# Minibinder edits against an HTH merR-type domain

The target is an HTH merR-type domain-containing protein from Alphaproteobacteria.

Target sequence: MQVVGSADARAIAGLSHNRLREWTGRRGLVEPDIPASGKGTQARFSWRTLLMLRLAKSLQDDLGVELFAHKQNLRSIQKALQGETVRALWDKAAVLSLTHGASLVQETDLMALSQHATIVIALQPHLREIVTDLGAAEPTMQLPLFPVSSIR

Starting binder: NPLVDSYEGAPEEDKELLRRFLADFPDLERRALAAMRRGDKAEARRVHLEAGAKFKADADRLTATGAAVFGKIDPDLADRIDFLLMWVLMAAEQ

Every structure and effect on binding here is a computed judgement, not a measurement.

## Candidate 1

The binder bearing Arg80 to Lys is predicted to stick to the target better than the reference, meaning the best design so far. Arg80 packs against target Met141, whereas the shorter, equally positive lysine only grazes target Met141, Gln142 and Leu143. The binder shifts, and its Trp87 leaves target Gly135. These contacts do not explain the gain. Lys80 enters the reference.

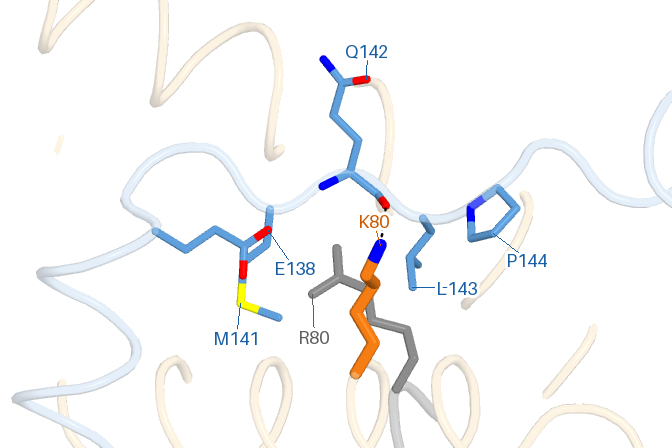
Binder Arg80 to Lys near target Met141, Gln142 and Leu143, with the old side chain gray, the new one orange and target residues blue. Only one of the repeated predictions is pictured each time, with dashes for its possible hydrogen bonds; the text goes by what most predictions agree on, which may be fewer bonds.

## Candidate 2

Prediction places Phe25 to Trp, Asp76 to Leu and Phe83 to Arg together far below the reference. No reliable pose emerges. In the reference, Phe25 has no lasting target contact, Asp76 hydrogen-bonds to the backbone of target Met1, and Phe83, on helix 5, rests against target Trp47, Val86, Val131 and Leu134. A charge in that hydrophobic patch is a plausible cause, though no edit is isolated. None is kept.

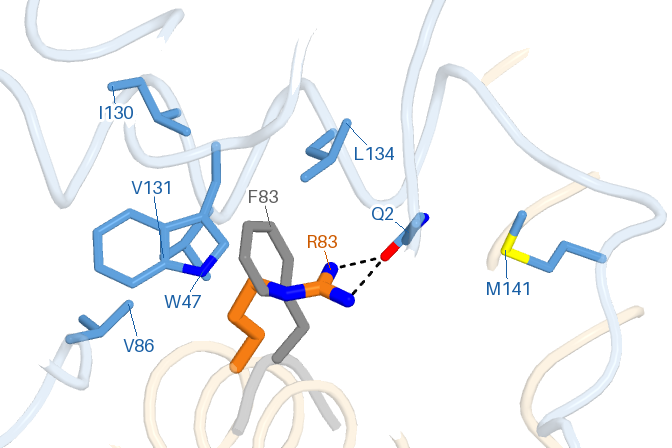
Binder Phe83 to Arg with target Trp47, Val86, Val131 and Leu134.

## Candidate 3

Carrying Phe21 to Met, Phe70 to Ile and Phe83 to Leu, the binder is expected to fall far short of the reference. The pose moves, and Leu83 retains target Trp47 and Leu134 but not Val86 or Val131. Positions 21 and 70 have no consistent target contact either way, so the cost could lie in the binder's own packing rather than at position 83. The reference stands.

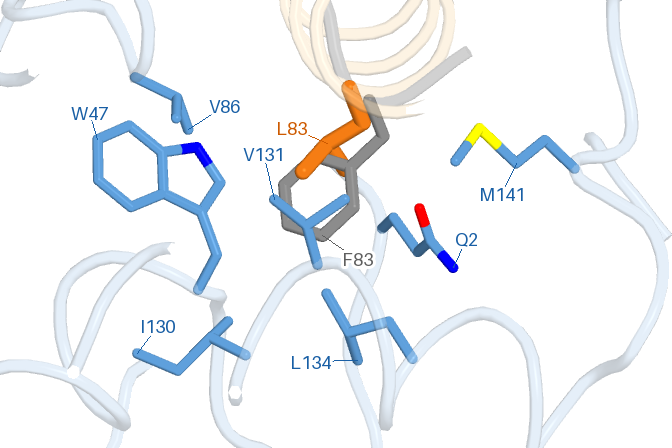
Binder Phe83 to Leu with target Trp47, Val86, Val131 and Leu134.

## Candidate 4

The mutant with Asn1 to His, Leu22 to Met, Phe25 to Gln and Leu77 to Ile should, by prediction, bind far less avidly than the reference. Binder position 1 lets go of target Phe146, while binder Met22, Ile77 and Ile81 gain it in a shifted pose. Ile77 also meets target Leu145, and Gln25 brushes target Leu143 and Leu145. This added contact with the target's C-terminal tail does not explain the drop. The edits are discarded.

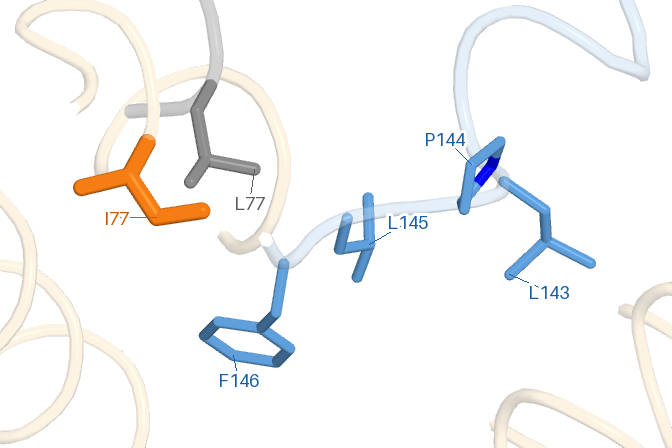
Binder Leu77 to Ile beside target Leu145 and Phe146.

## Candidate 5

With Pro2 to Leu, Glu29 to Tyr, Asp79 to Tyr and Phe83 to Tyr, the binder is predicted to stick far worse than the reference. Its placement is uncertain. Pro2 and Glu29 offer little or no contact to lose, but neutral Tyr79 cannot reproduce Asp79's salt bridge to target Arg48, and Tyr83 brings a hydroxyl to the hydrophobic patch. Either might be costly. The reference is unchanged.

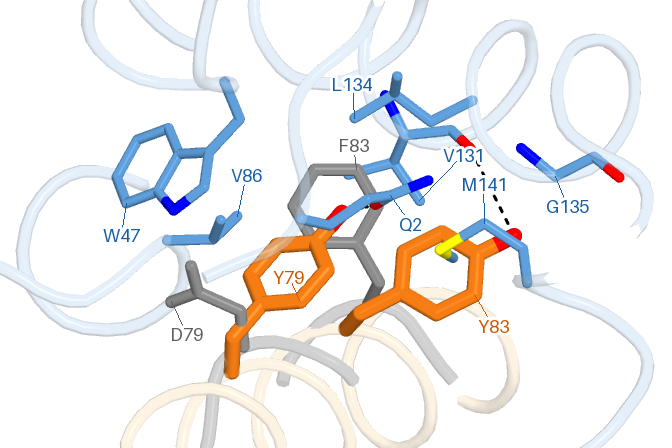
Binder Phe83 to Tyr and Asp79 to Tyr with target Gln2, Trp47, Val86, Val131 and Leu134.

## Candidate 6

The calculation puts Met86 to Gln far below the reference. Met86, on helix 5, lies against target Val86, Arg87, Trp90 and Val131. The polar glutamine keeps Val86 and Trp90 and hydrogen-bonds to target Arg87, but loses Val131. As the pose moves, binder Phe83 also loses target Trp47 and Val86, suggesting that Gln86 fits poorly with its present neighbors. The reference keeps Met86.

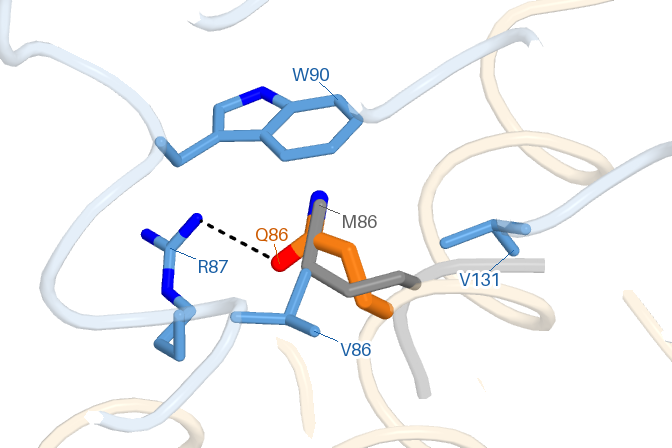
Binder Met86 to Gln with target Val86, Arg87, Trp90 and Val131.

## Candidate 7

Asp74 to Ser, Lys80 to Phe and Leu84 to Ala give a binder expected to underperform the reference by a wide margin. Phe80 settles against target Met141 and Leu143, while Ser74 gives up a faint contact with target Phe146. The binder shifts, and its Thr63 leaves target Arg87. Neither Leu84 nor Ala84 holds the target, but the smaller residue may leave a gap within the binder. All three edits are dropped.

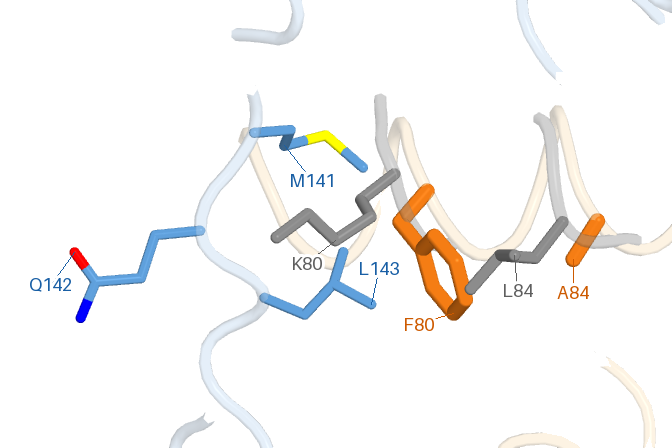
Binder Lys80 to Phe and Leu84 to Ala near target Met141, Gln142 and Leu143.

## Candidate 8

The Glu29 to Ser mutant is predicted to bind less avidly than the reference. Glu29, on helix 2, only skims target Met141 and Gln142, and serine makes no lasting contact in the altered pose. So small a change in contact explains little; the lost negative charge or serine's weaker preference for helices may matter. Glu29 stays.

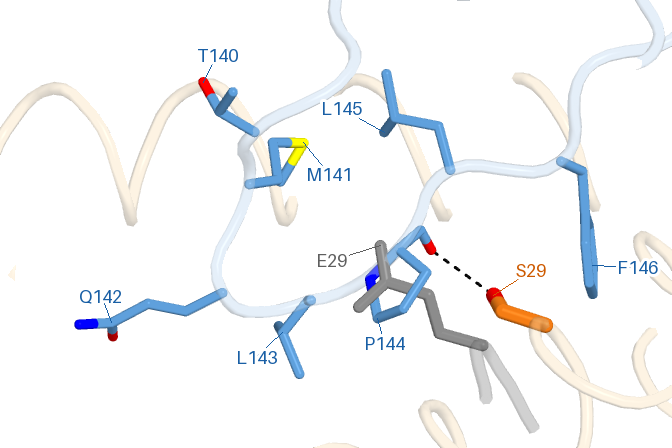
Binder Glu29 to Ser near target Met141 and Gln142.

## Candidate 9

The binder bearing Ala67 to Met, Phe70 to Leu, Met90 to Thr and Glu93 to Asp is modelled as holding the target far worse than the reference. It finds no dependable pose. Ala67 just reaches target Thr85, and Phe70 has no regular target contact. Met90, however, covers target Trp90, Arg128 and Val131, and Glu93 forms a salt bridge with Arg128. Shorter side chains at these two sites may not span the distance. Nothing carries forward.

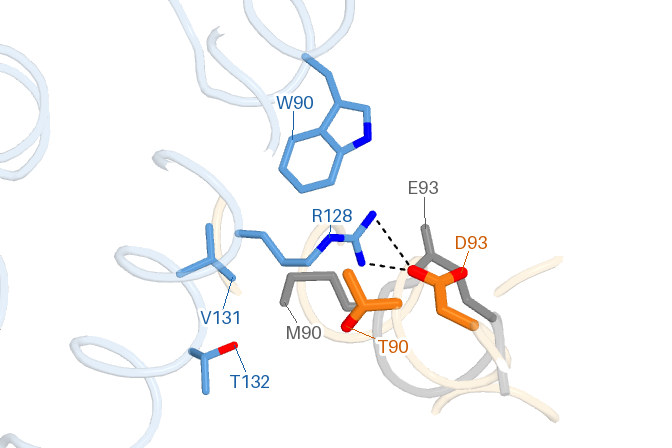
Binder Met90 to Thr and Glu93 to Asp with target Trp90, Arg128 and Val131.

## Candidate 10

Prediction ranks Lys80 to Gly, Phe83 to Leu and Met86 to Gln together above the reference. In a shifted pose, Gly80 trades light contact with target Met141, Gln142 and Leu143 for a touch of Phe146. Leu83 retains only target Trp47 and Leu134, and Gln86 again gives up target Val131 while hydrogen-bonding to target Arg87.

Leu83 was part of a much poorer candidate, and Gln86 was costly alone, so context matters. Perhaps smaller residues at 80 and 83 let helix 5 settle in a way that accommodates glutamine. All three edits join the reference.

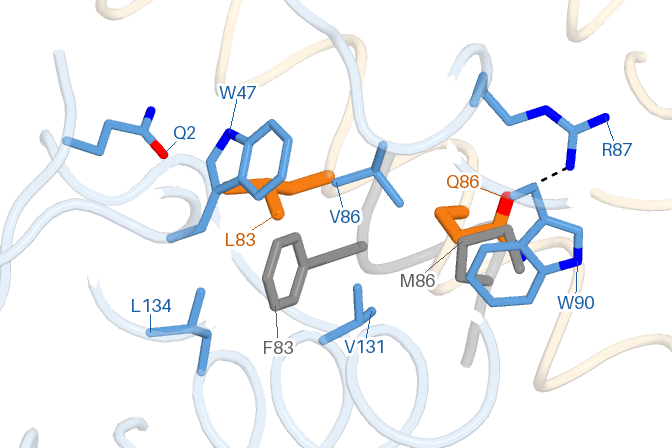
Binder Phe83 to Leu and Met86 to Gln with target Trp47, Val86, Arg87, Trp90, Val131 and Leu134.

## Candidate 11

Carrying Asp60 to Asn, Asp79 to Glu, Asp82 to Phe and Leu89 to Arg, the binder is expected to trail the reference by far. No credible pose results. In the reference, Asp60 forms a salt bridge with target Arg87, and Asp82 hydrogen-bonds to the backbone of target Val86 and Arg87. The edits remove both carboxylates and put a positive charge at 89, which borders that same arginine. Glu79 also lengthens the partner of target Arg48. Disrupted polar pairing is a likely cause, and the set is dropped.

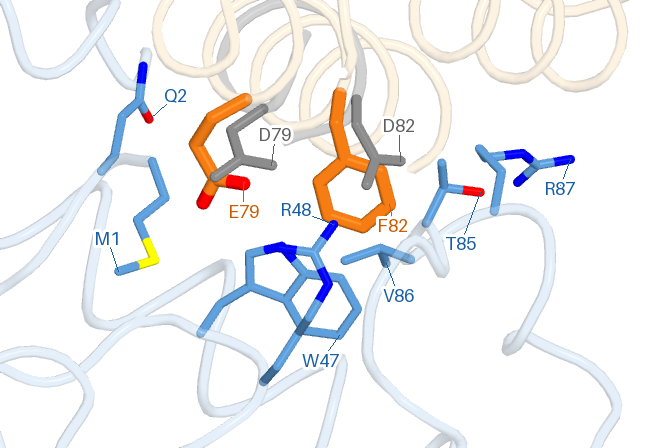
Binder Asp79 to Glu and Asp82 to Phe, laid onto the earlier design's pose, with target Arg48, Thr85, Val86 and Arg87.

## Candidate 12

The mutant with Ala32 to Ile, Met36 to Leu, Ala67 to Glu and Leu89 to Gln should, as computed, bind far less avidly than the reference. It cannot be placed with confidence. Ala32 and Met36 have no stable target contact, while Ala67 and Leu89 merely brush target Thr85 and Arg87, respectively. These contacts leave the loss unexplained, though larger residues at 32 and 67 could crowd the binder's fold. The reference stands.

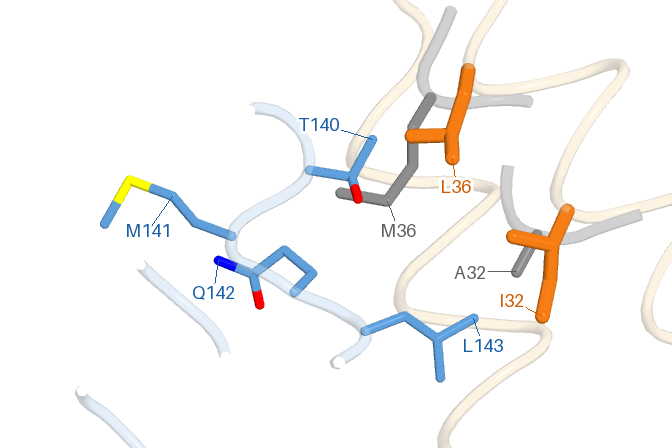
Binder Met36 to Leu and Ala32 to Ile, laid onto the earlier design's pose, with target Thr140, Met141, Gln142 and Leu143.

## Candidate 13

With Asp27 to Glu, Glu29 to Asp, Gly80 to Arg and Trp87 to Arg, the binder is predicted to stick far better than the reference. Binder Trp87 lies on target Val131 and Thr132; its arginine replacement still packs on Val131 and adds a hydrogen bond to that residue's backbone. Position 27 stays off the target.

The pose shifts: binder position 29 leaves target Leu145, positions 80 and 84 leave target Phe146, and binder Leu33 and Met36 close onto target Gly135. Trading the tail for a grip on this target helix may account for the gain, but no single edit can be credited. All four are kept.

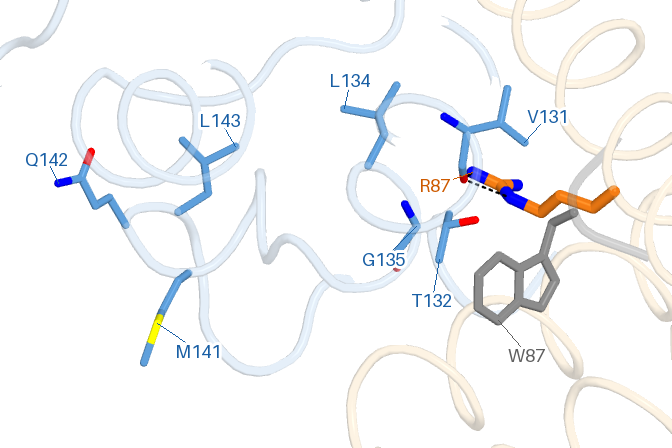
Binder Trp87 to Arg with target Val131, Thr132, Leu134 and Gly135.

## Candidate 14

The calculation places Leu33 to Tyr, Arg37 to Ser, Leu89 to Val and Glu93 to Gln far below the reference. Tyr33 lies on target Pro139 and Gln142 instead of Gly135, and Ser37 loses target Glu138. The shorter Val89 scarcely reaches target Arg87, and neutral Gln93 reduces the salt bridge with target Arg128 to a glancing contact. Each loss could contribute, and no edit is kept.

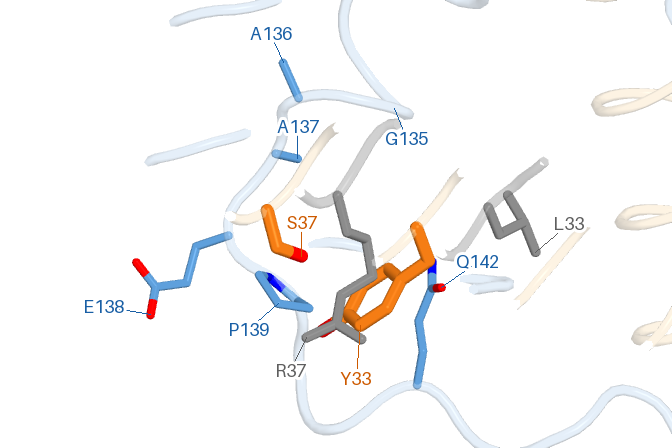
Binder Leu33 to Tyr and Arg37 to Ser with target Gly135, Glu138, Pro139 and Gln142.

## Candidate 15

Thr63 to Lys, Ala67 to Phe, Leu83 to Tyr and Glu93 to Val yield a binder expected to perform far worse than the reference. No trustworthy pose is found. Thr63 sits against target Thr85 and Arg87, where lysine may be repelled, and Phe67 adds bulk near Thr85. Tyr83 puts a hydroxyl where leucine meets target Leu134, and Val93 cannot form the salt bridge to target Arg128. Their separate effects are unknown, and the reference remains.

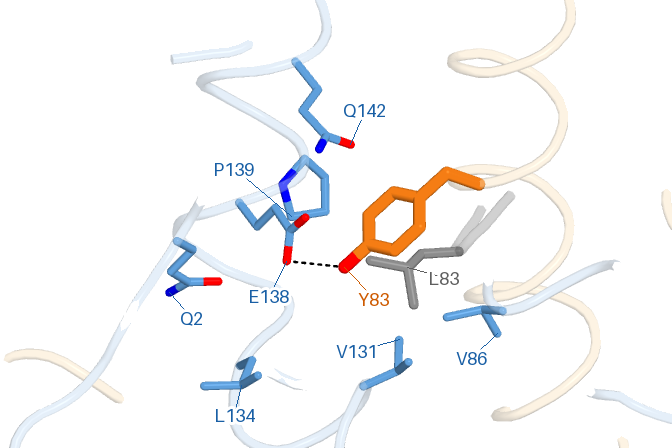
Binder Leu83 to Tyr with target Val86, Val131 and Leu134.

## Candidate 16

The Asp76 to Phe mutant is predicted to bind less avidly than the reference. Asp76 touches target Met1, and phenylalanine extends this to target Gln2. In the shifted pose, binder Pro75 also meets Met1, and Asp79 hydrogen-bonds to the Gln2 backbone. However, binder Leu33 and Met36 both leave target Gly135, with Leu33 moving to target Thr140. The added N-terminal contact appears not to repay that loss, so Asp76 stays.

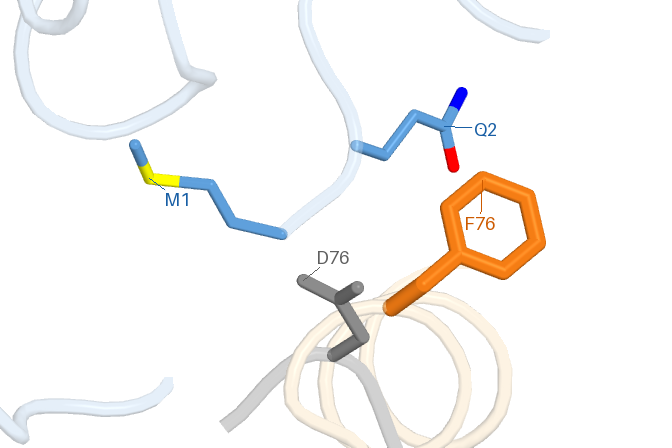
Binder Asp76 to Phe with target Met1 and Gln2.

## The final design

Candidate 13 is the best overall, with a confidently modelled interface and predicted binding far better than the start. Its net edits are Asp27 to Glu, Glu29 to Asp, Phe83 to Leu, Met86 to Gln and Trp87 to Arg; position 80 has returned to arginine.

Final binder: NPLVDSYEGAPEEDKELLRRFLADFPELDRRALAAMRRGDKAEARRVHLEAGAKFKADADRLTATGAAVFGKIDPDLADRIDLLLQRVLMAAEQ

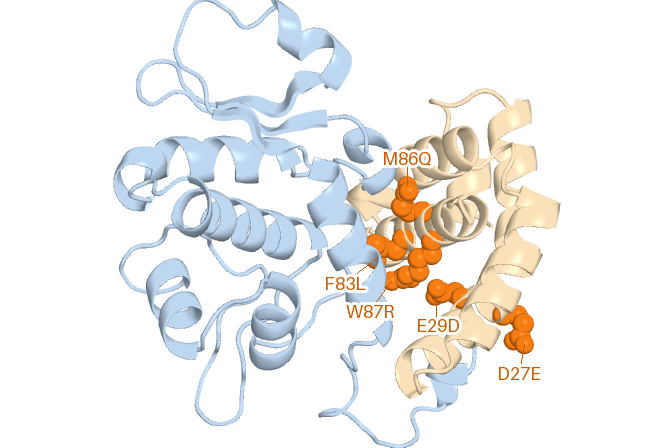
The whole final complex, with the target pale blue, the binder pale orange and side chains that differ from the start as orange spheres.

## What this target wants

The predictions favor a helix 5 that combines nonpolar packing with well-placed polar groups. Binder Leu83 meets target Leu134, Gln86 lies on target Val86, Trp90 and Val131, and the long Met90 covers target Trp90, Arg128 and Val131. Binder Arg87 both packs on Val131 and hydrogen-bonds to its backbone. Gln86 is favored only in combination, in designs that also carry Leu83.

Around this center, the favored designs keep acidic side chains: binder Asp60 for target Arg87, Asp79 for target Arg48, Glu93 for target Arg128, and Asp82 for the backbone of target Val86 and Arg87. Binder Thr63 and Leu89 flank target Arg87. On helix 2, nonpolar Leu33 and Met36 cover target Gly135, and Arg37 meets target Glu138.

The predictions disfavor candidates that neutralize these acids, shorten position 90, enlarge Ala67, or put arginine or tyrosine at 83, although all that evidence comes from grouped edits. Alone, Ser29 and Phe76 each lower predicted binding. Extra contact with either end of the target chain is no reliable route to improvement.